# A minibinder against nicotinamide-nucleotide amidohydrolase PncC

A helical leucine, set among lysine and arginine side chains, marks the site on nicotinamide-nucleotide amidohydrolase PncC where this 88-residue minibinder is modelled. All structures and binding effects described here are computational predictions, not experimental measurements.

Target sequence: MTETLSPALPDDIEALVHAVLRAARDRDRTLATAESCTGGLLASLLTDVEGAGHVFERGFVCYSEDAKCELLGIARERIDSCGAVSREVAVAMAKGAILRSHADIAMAITGFAGAGGPGDEEGLVHLACALRGGATTHREAHFGAIGRGAIRIASLRAALEMMRDAIG

Starting binder sequence: SRFRELMAEARELYDEFMRFAEEFEEEFGGEDEEGKERLRELEEKMSEILLDVVEIPSEEELERTKEIMEALVKKAKEILEEARAEHQ

That leucine, target L99, lies against binder M7, R11, L50 and V54, from the first two of the binder's three helices. Around it, binder R4, D15, E48 and E55 form salt bridges with target D104, R100, R78 and K95, respectively. Each design mutates the best binder so far, called the template, and is compared with it.

## 1. M18Q + E48D + I56V

M18Q + E48D + I56V is a far poorer predicted binder. D48, on helix 2, keeps the salt bridge to target R78, while Q18 and the loop residue V56 have no stable target contact. Binder Y14 now touches target G73, but R11 stops packing on target L99 and L51 loses its backbone hydrogen bond to target K95. No single mutation can be blamed.

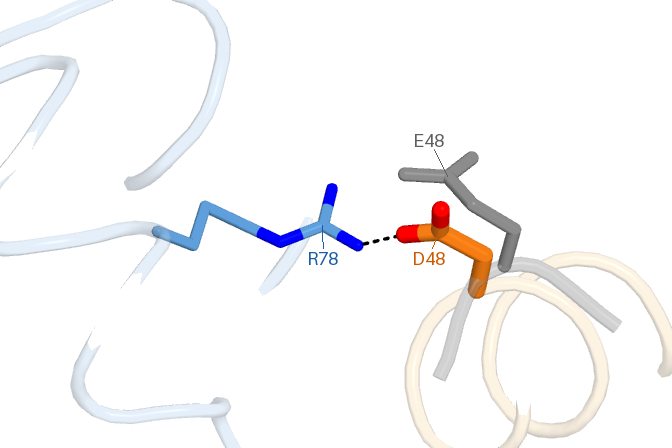
E48D near target R78, with the old side chain gray, the new one orange and target residues blue. In every panel, a dashed line is a polar contact in that particular model; only those that persist from model to model count as bonds in the text.

## 2. E48D

With E48D alone, computed binding goes down sharply, and no reliable binding arrangement emerges. Aspartate keeps the charge but is one methylene shorter, which may make target R78 harder to reach in this template.

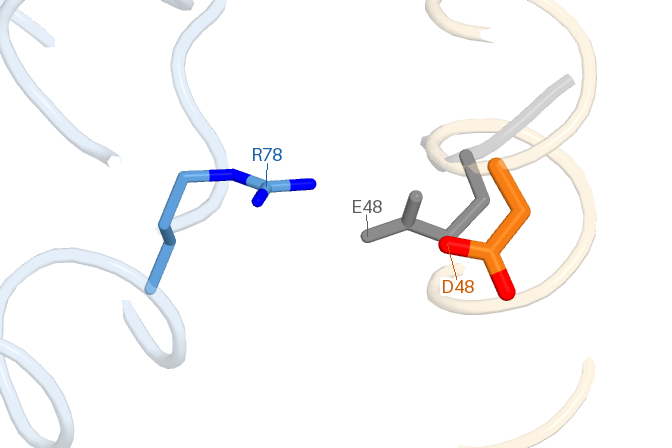
E48D near target R78, superimposed on the template's pose.

## 3. R11V + T65M + R84K

R11V + T65M + R84K ranks far worse, and the binder's placement becomes uncertain. On helix 1, R11 had hydrogen-bonded to the backbone of target L99 and packed against target L99 and R100. Valine cannot supply that side-chain bond, but the two helix 3 mutations, both away from the interface, could also be responsible.

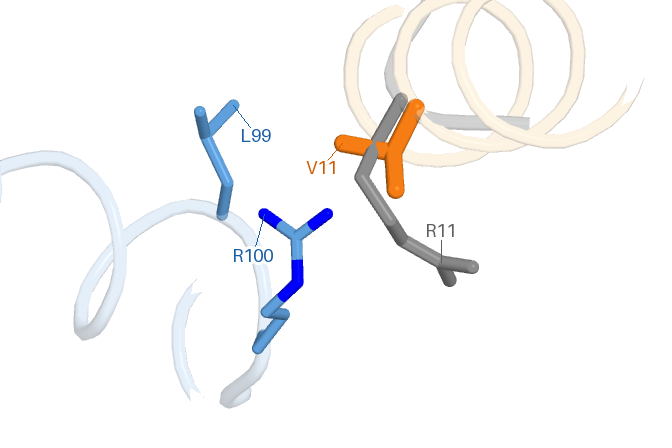
R11V beside target L99 and R100, overlaid on the template's pose.

## 4. R4F + L51V + P57A

R4F + L51V + P57A is predicted to weaken binding greatly, leaving no dependable pose. Phenylalanine cannot reproduce R4's salt bridge to target D104 or its hydrogen bond to the target H102 backbone. Valine shortens a helix 2 side chain that rested on target A92 and K95, while the loop proline only grazed target G133. The effects cannot be separated.

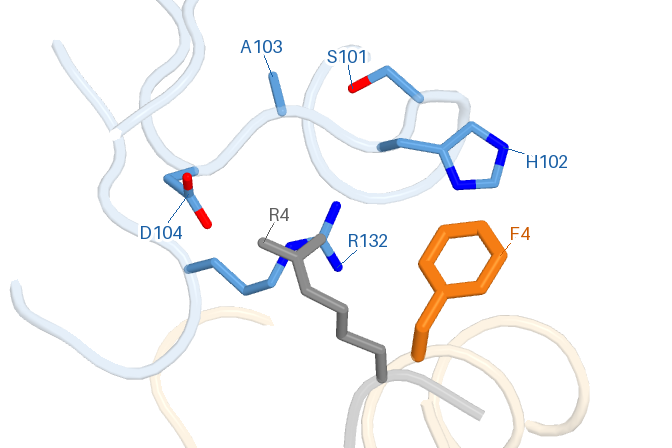
R4F near target H102, D104 and R132.

## 5. Y14W + D15N

Y14W + D15N makes a much poorer predicted binder, whose position is unresolved. Tryptophan enlarges a helix 1 residue that skimmed target G73, A75 and R100, and asparagine removes the charge paired with target R100. Crowding or the missing salt bridge could be the cause.

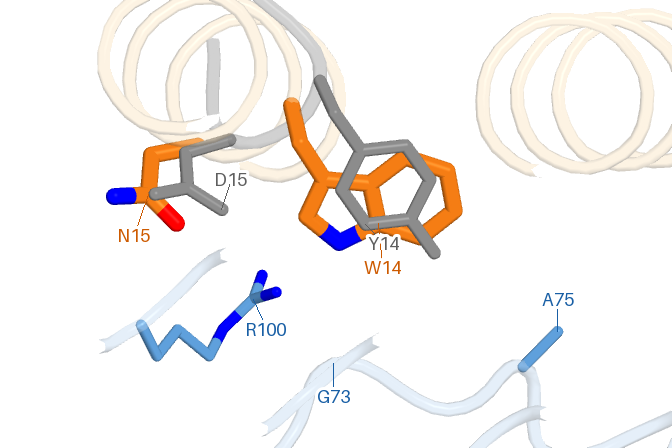
Y14W + D15N near target G73, A75 and R100, placed on the template's pose.

## 6. M18Q

M18Q ranks far worse. Neither side chain at this helix 1 position consistently touches the target, yet binder F3 leaves target R132 and G133, and binder S47 loses its hydrogen bond to target R78. The effect appears indirect.

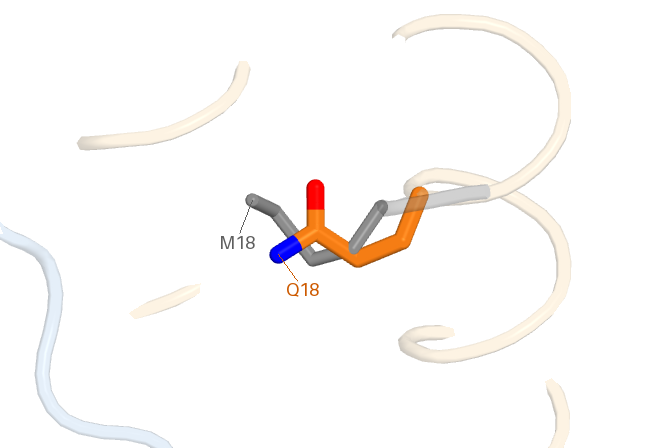
M18Q, with no target residue close enough to draw.

## 7. R4H + R11Y

Computed binding goes down steeply with R4H + R11Y, and the complex cannot be modelled with confidence. Histidine is shorter than arginine and mostly neutral, a doubtful partner for target D104. Tyrosine puts a rigid ring beside target L99 and R100, where it may fit poorly.

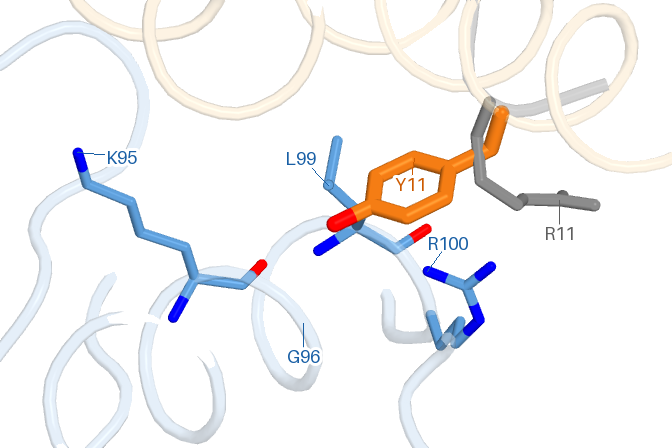
R11Y near target L99 and R100, superimposed on the template's pose.

## 8. G35A + S47W

G35A + S47W ranks better and becomes the template. On helix 2, the serine hydrogen bond to target R78 gives way to tryptophan packing against target I74, R78 and A92. Binder E48 loses its salt bridge, L51 leaves target A92, and E43 approaches the like-charged target E77. The larger nonpolar contact may outweigh these costs, although A35, away from the target, could contribute by stabilizing the helix.

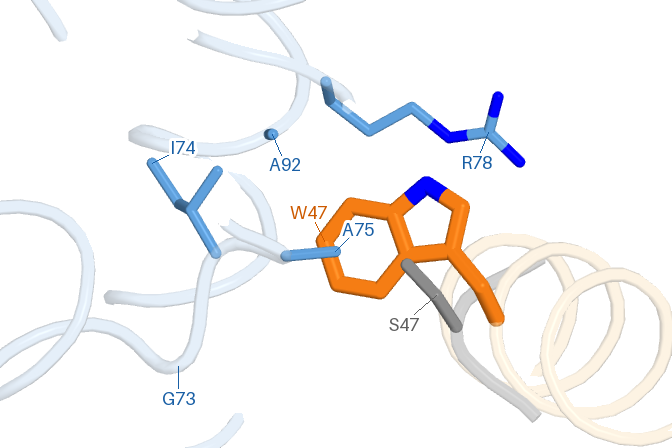
S47W among target I74, R78 and A92.

## 9. E61V

E61V is predicted to weaken binding greatly. This helix 3 position has no lasting target contact before or after, and binder W47 even adds packing on target G73. The contacts do not explain the loss.

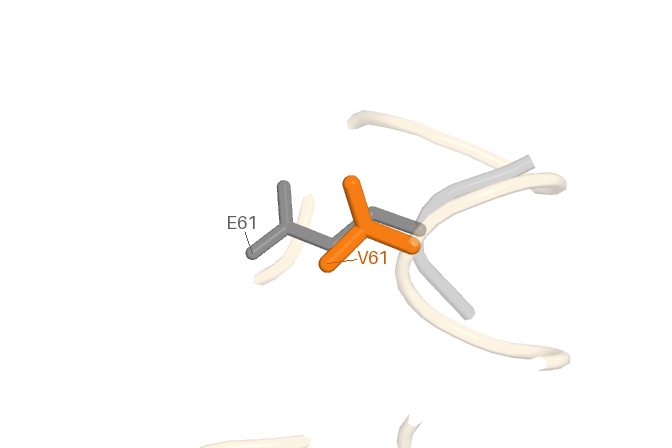
E61V, with no target residue near enough to show.

## 10. R11H + W47L + L50F

R11H + W47L + L50F is a far poorer predicted binder, with no trustworthy pose. Leucine offers less surface than tryptophan to target I74, R78 and A92, while histidine and phenylalanine both bring rings to target L99. Crowding there is plausible but untested by a single mutation.

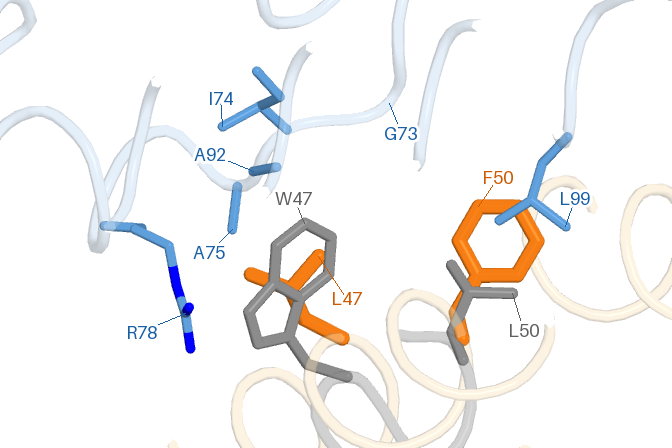
W47L + L50F near target I74, R78, A92 and L99.

## 11. R4Q + R11K

R4Q + R11K ranks much worse and yields no convincing complex. Lysine preserves the positive charge beside target L99 and R100, but glutamine cannot form a salt bridge with target D104. Every replacement of R4 so far has fared badly, though always alongside other mutations.

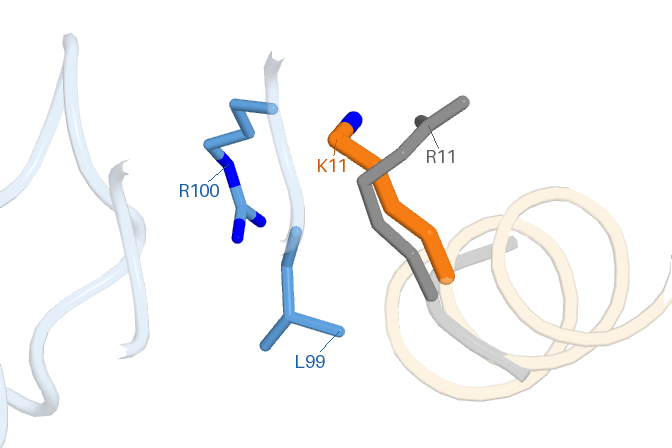
R11K beside target L99 and R100, overlaid on the template's pose.

## 12. M7I + L51Y + E55T

With M7I + L51Y + E55T, computed binding goes down heavily and the pose is in doubt. Isoleucine adds branching where M7 met target R132, and tyrosine adds bulk against target K95. Threonine lacks the charge and reach with which E55 paired with target K95 and hydrogen-bonded to target T136. Any of these could matter.

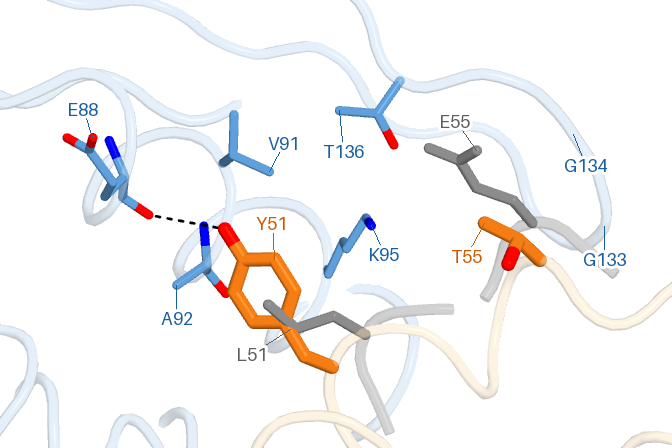
L51Y + E55T near target A92, K95, G134 and T136.

## 13. R11V

R11V alone is a better predicted binder and is carried forward. Valine still packs on target L99 but gives up the backbone hydrogen bond and the contact with target R100; binder W47 gains target G73. A compact hydrophobic group may suit the leucine while removing positive charge near target R100. The loss in design 3 therefore probably reflects its other mutations or its earlier template.

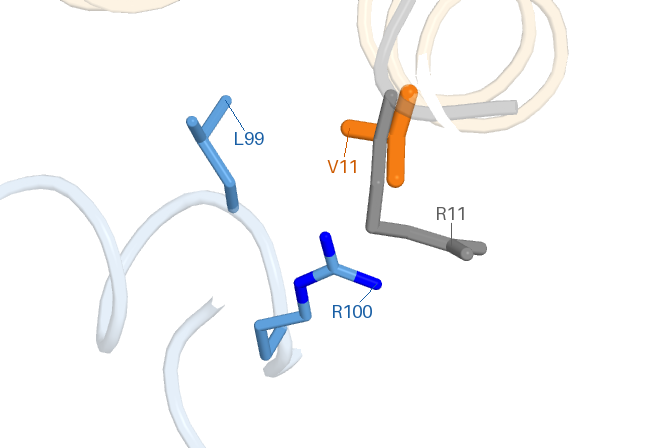
R11V beside target L99 and R100.

## 14. D15E + V54A

D15E + V54A is predicted to weaken binding substantially. Despite keeping its charge, E15 loses the salt bridge to target R100. A54, on helix 2, retains the backbone hydrogen bond to target G133 but no longer packs on target K95, I98 and L99. Binder L51 also loses its hydrogen bond to target K95, and E55 leaves target A135. Both mutations may contribute.

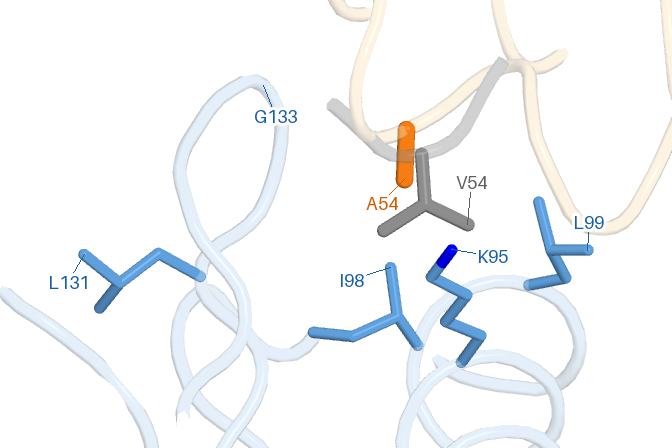
V54A near target K95, I98, L99 and G133.

## 15. M18Q + E44L + E48D

Computed binding goes up with M18Q + E44L + E48D, which becomes the template. Where both glutamates only brushed target R78, L44 now packs on target E77 and D48 forms a salt bridge with target R78. Q18 stays off the interface, binder Y14 gains a hydrogen bond to the target G73 backbone, and W47 leaves target R78.

Removing a negative charge near target E77 may help. However, M18Q and E48D each ranked far worse on the starting template, and with the background changed, E44L cannot take sole credit.

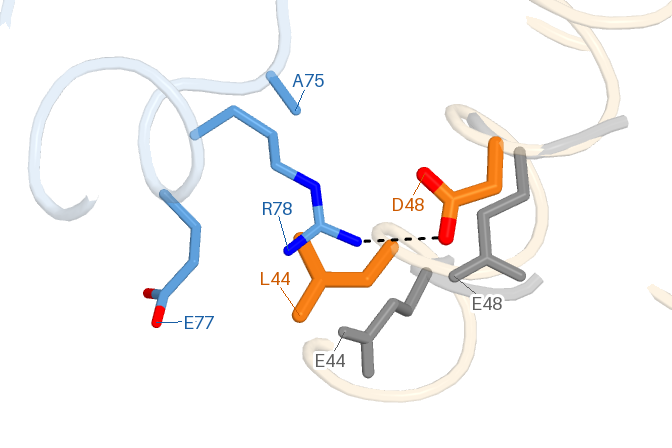
E44L + E48D near target A75, E77 and R78.

## 16. S58E

S58E ranks about the same, so the template stands. Neither loop side chain holds a target contact, and new packing of binder R40 on target E77 brings no evident advantage.

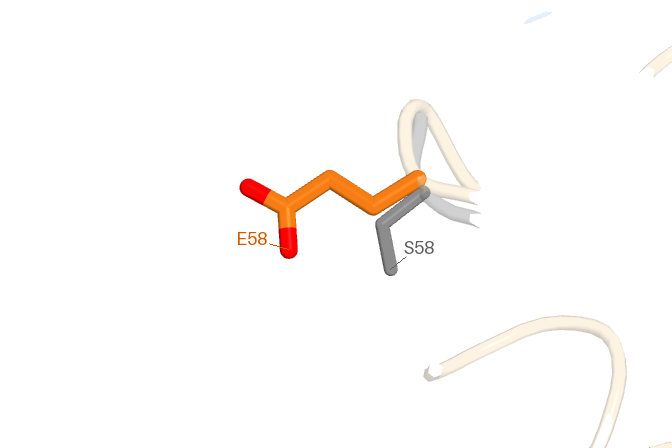
S58E, with no target residue within drawing range.

## 17. W47S

W47S leaves predicted binding essentially unchanged and is not adopted. Packing on target G73, I74, A75 and A92 is exchanged for a hydrogen bond to target R78. Tryptophan thus appears dispensable in this template, whatever it contributed in design 8.

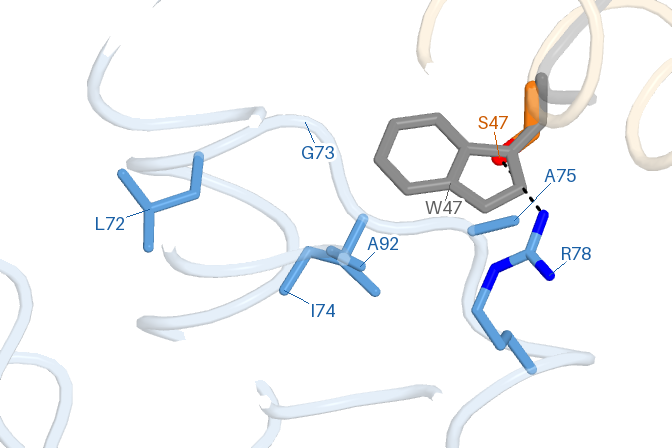
W47S near target G73, I74, A75, R78 and A92.

## The final binder and what the predictions favor

Design 15 is the best overall, carrying R11V + M18Q + G35A + E44L + S47W + E48D. It is a far better predicted binder than the starting design, with a confidently modelled interface.

Final binder sequence: SRFRELMAEAVELYDEFQRFAEEFEEEFGGEDEEAKERLRELELKMWDILLDVVEIPSEEELERTKEIMEALVKKAKEILEEARAEHQ

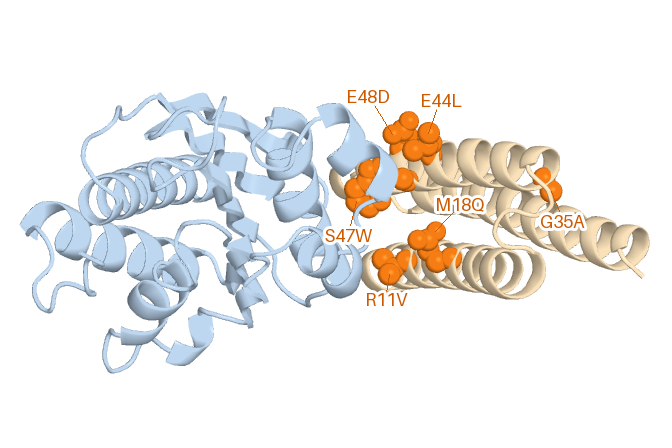
The final complex, with the target pale blue, the binder pale orange and side chains that differ from the start as orange spheres.

The predictions favor nonpolar side chains of modest size around target L99, supplied by binder M7, V11, L50 and V54, with L51 against target A92 and K95. Only the preference for valine over arginine at position 11 is isolated by a single mutation.

Around this center, they favor complementary charges: binder R4 for target D104, D15 for target R100, D48 for target R78, and E55 for target K95 along with hydrogen bonds to target T136. Target E77 accommodates binder L44 and a salt bridge from R40. Binder F3 covers target R132 and G133, Y14 hydrogen-bonds to target G73, and position 47 accepts either tryptophan or serine.

The predictions discourage neutralizing binder R4, D15 or E55, lengthening D15, shrinking V54, or placing rings at positions 11, 50 and 51, though this evidence comes from combined mutations. Conservative or distant mutations are not automatically safe, and their computed effects can depend on the template.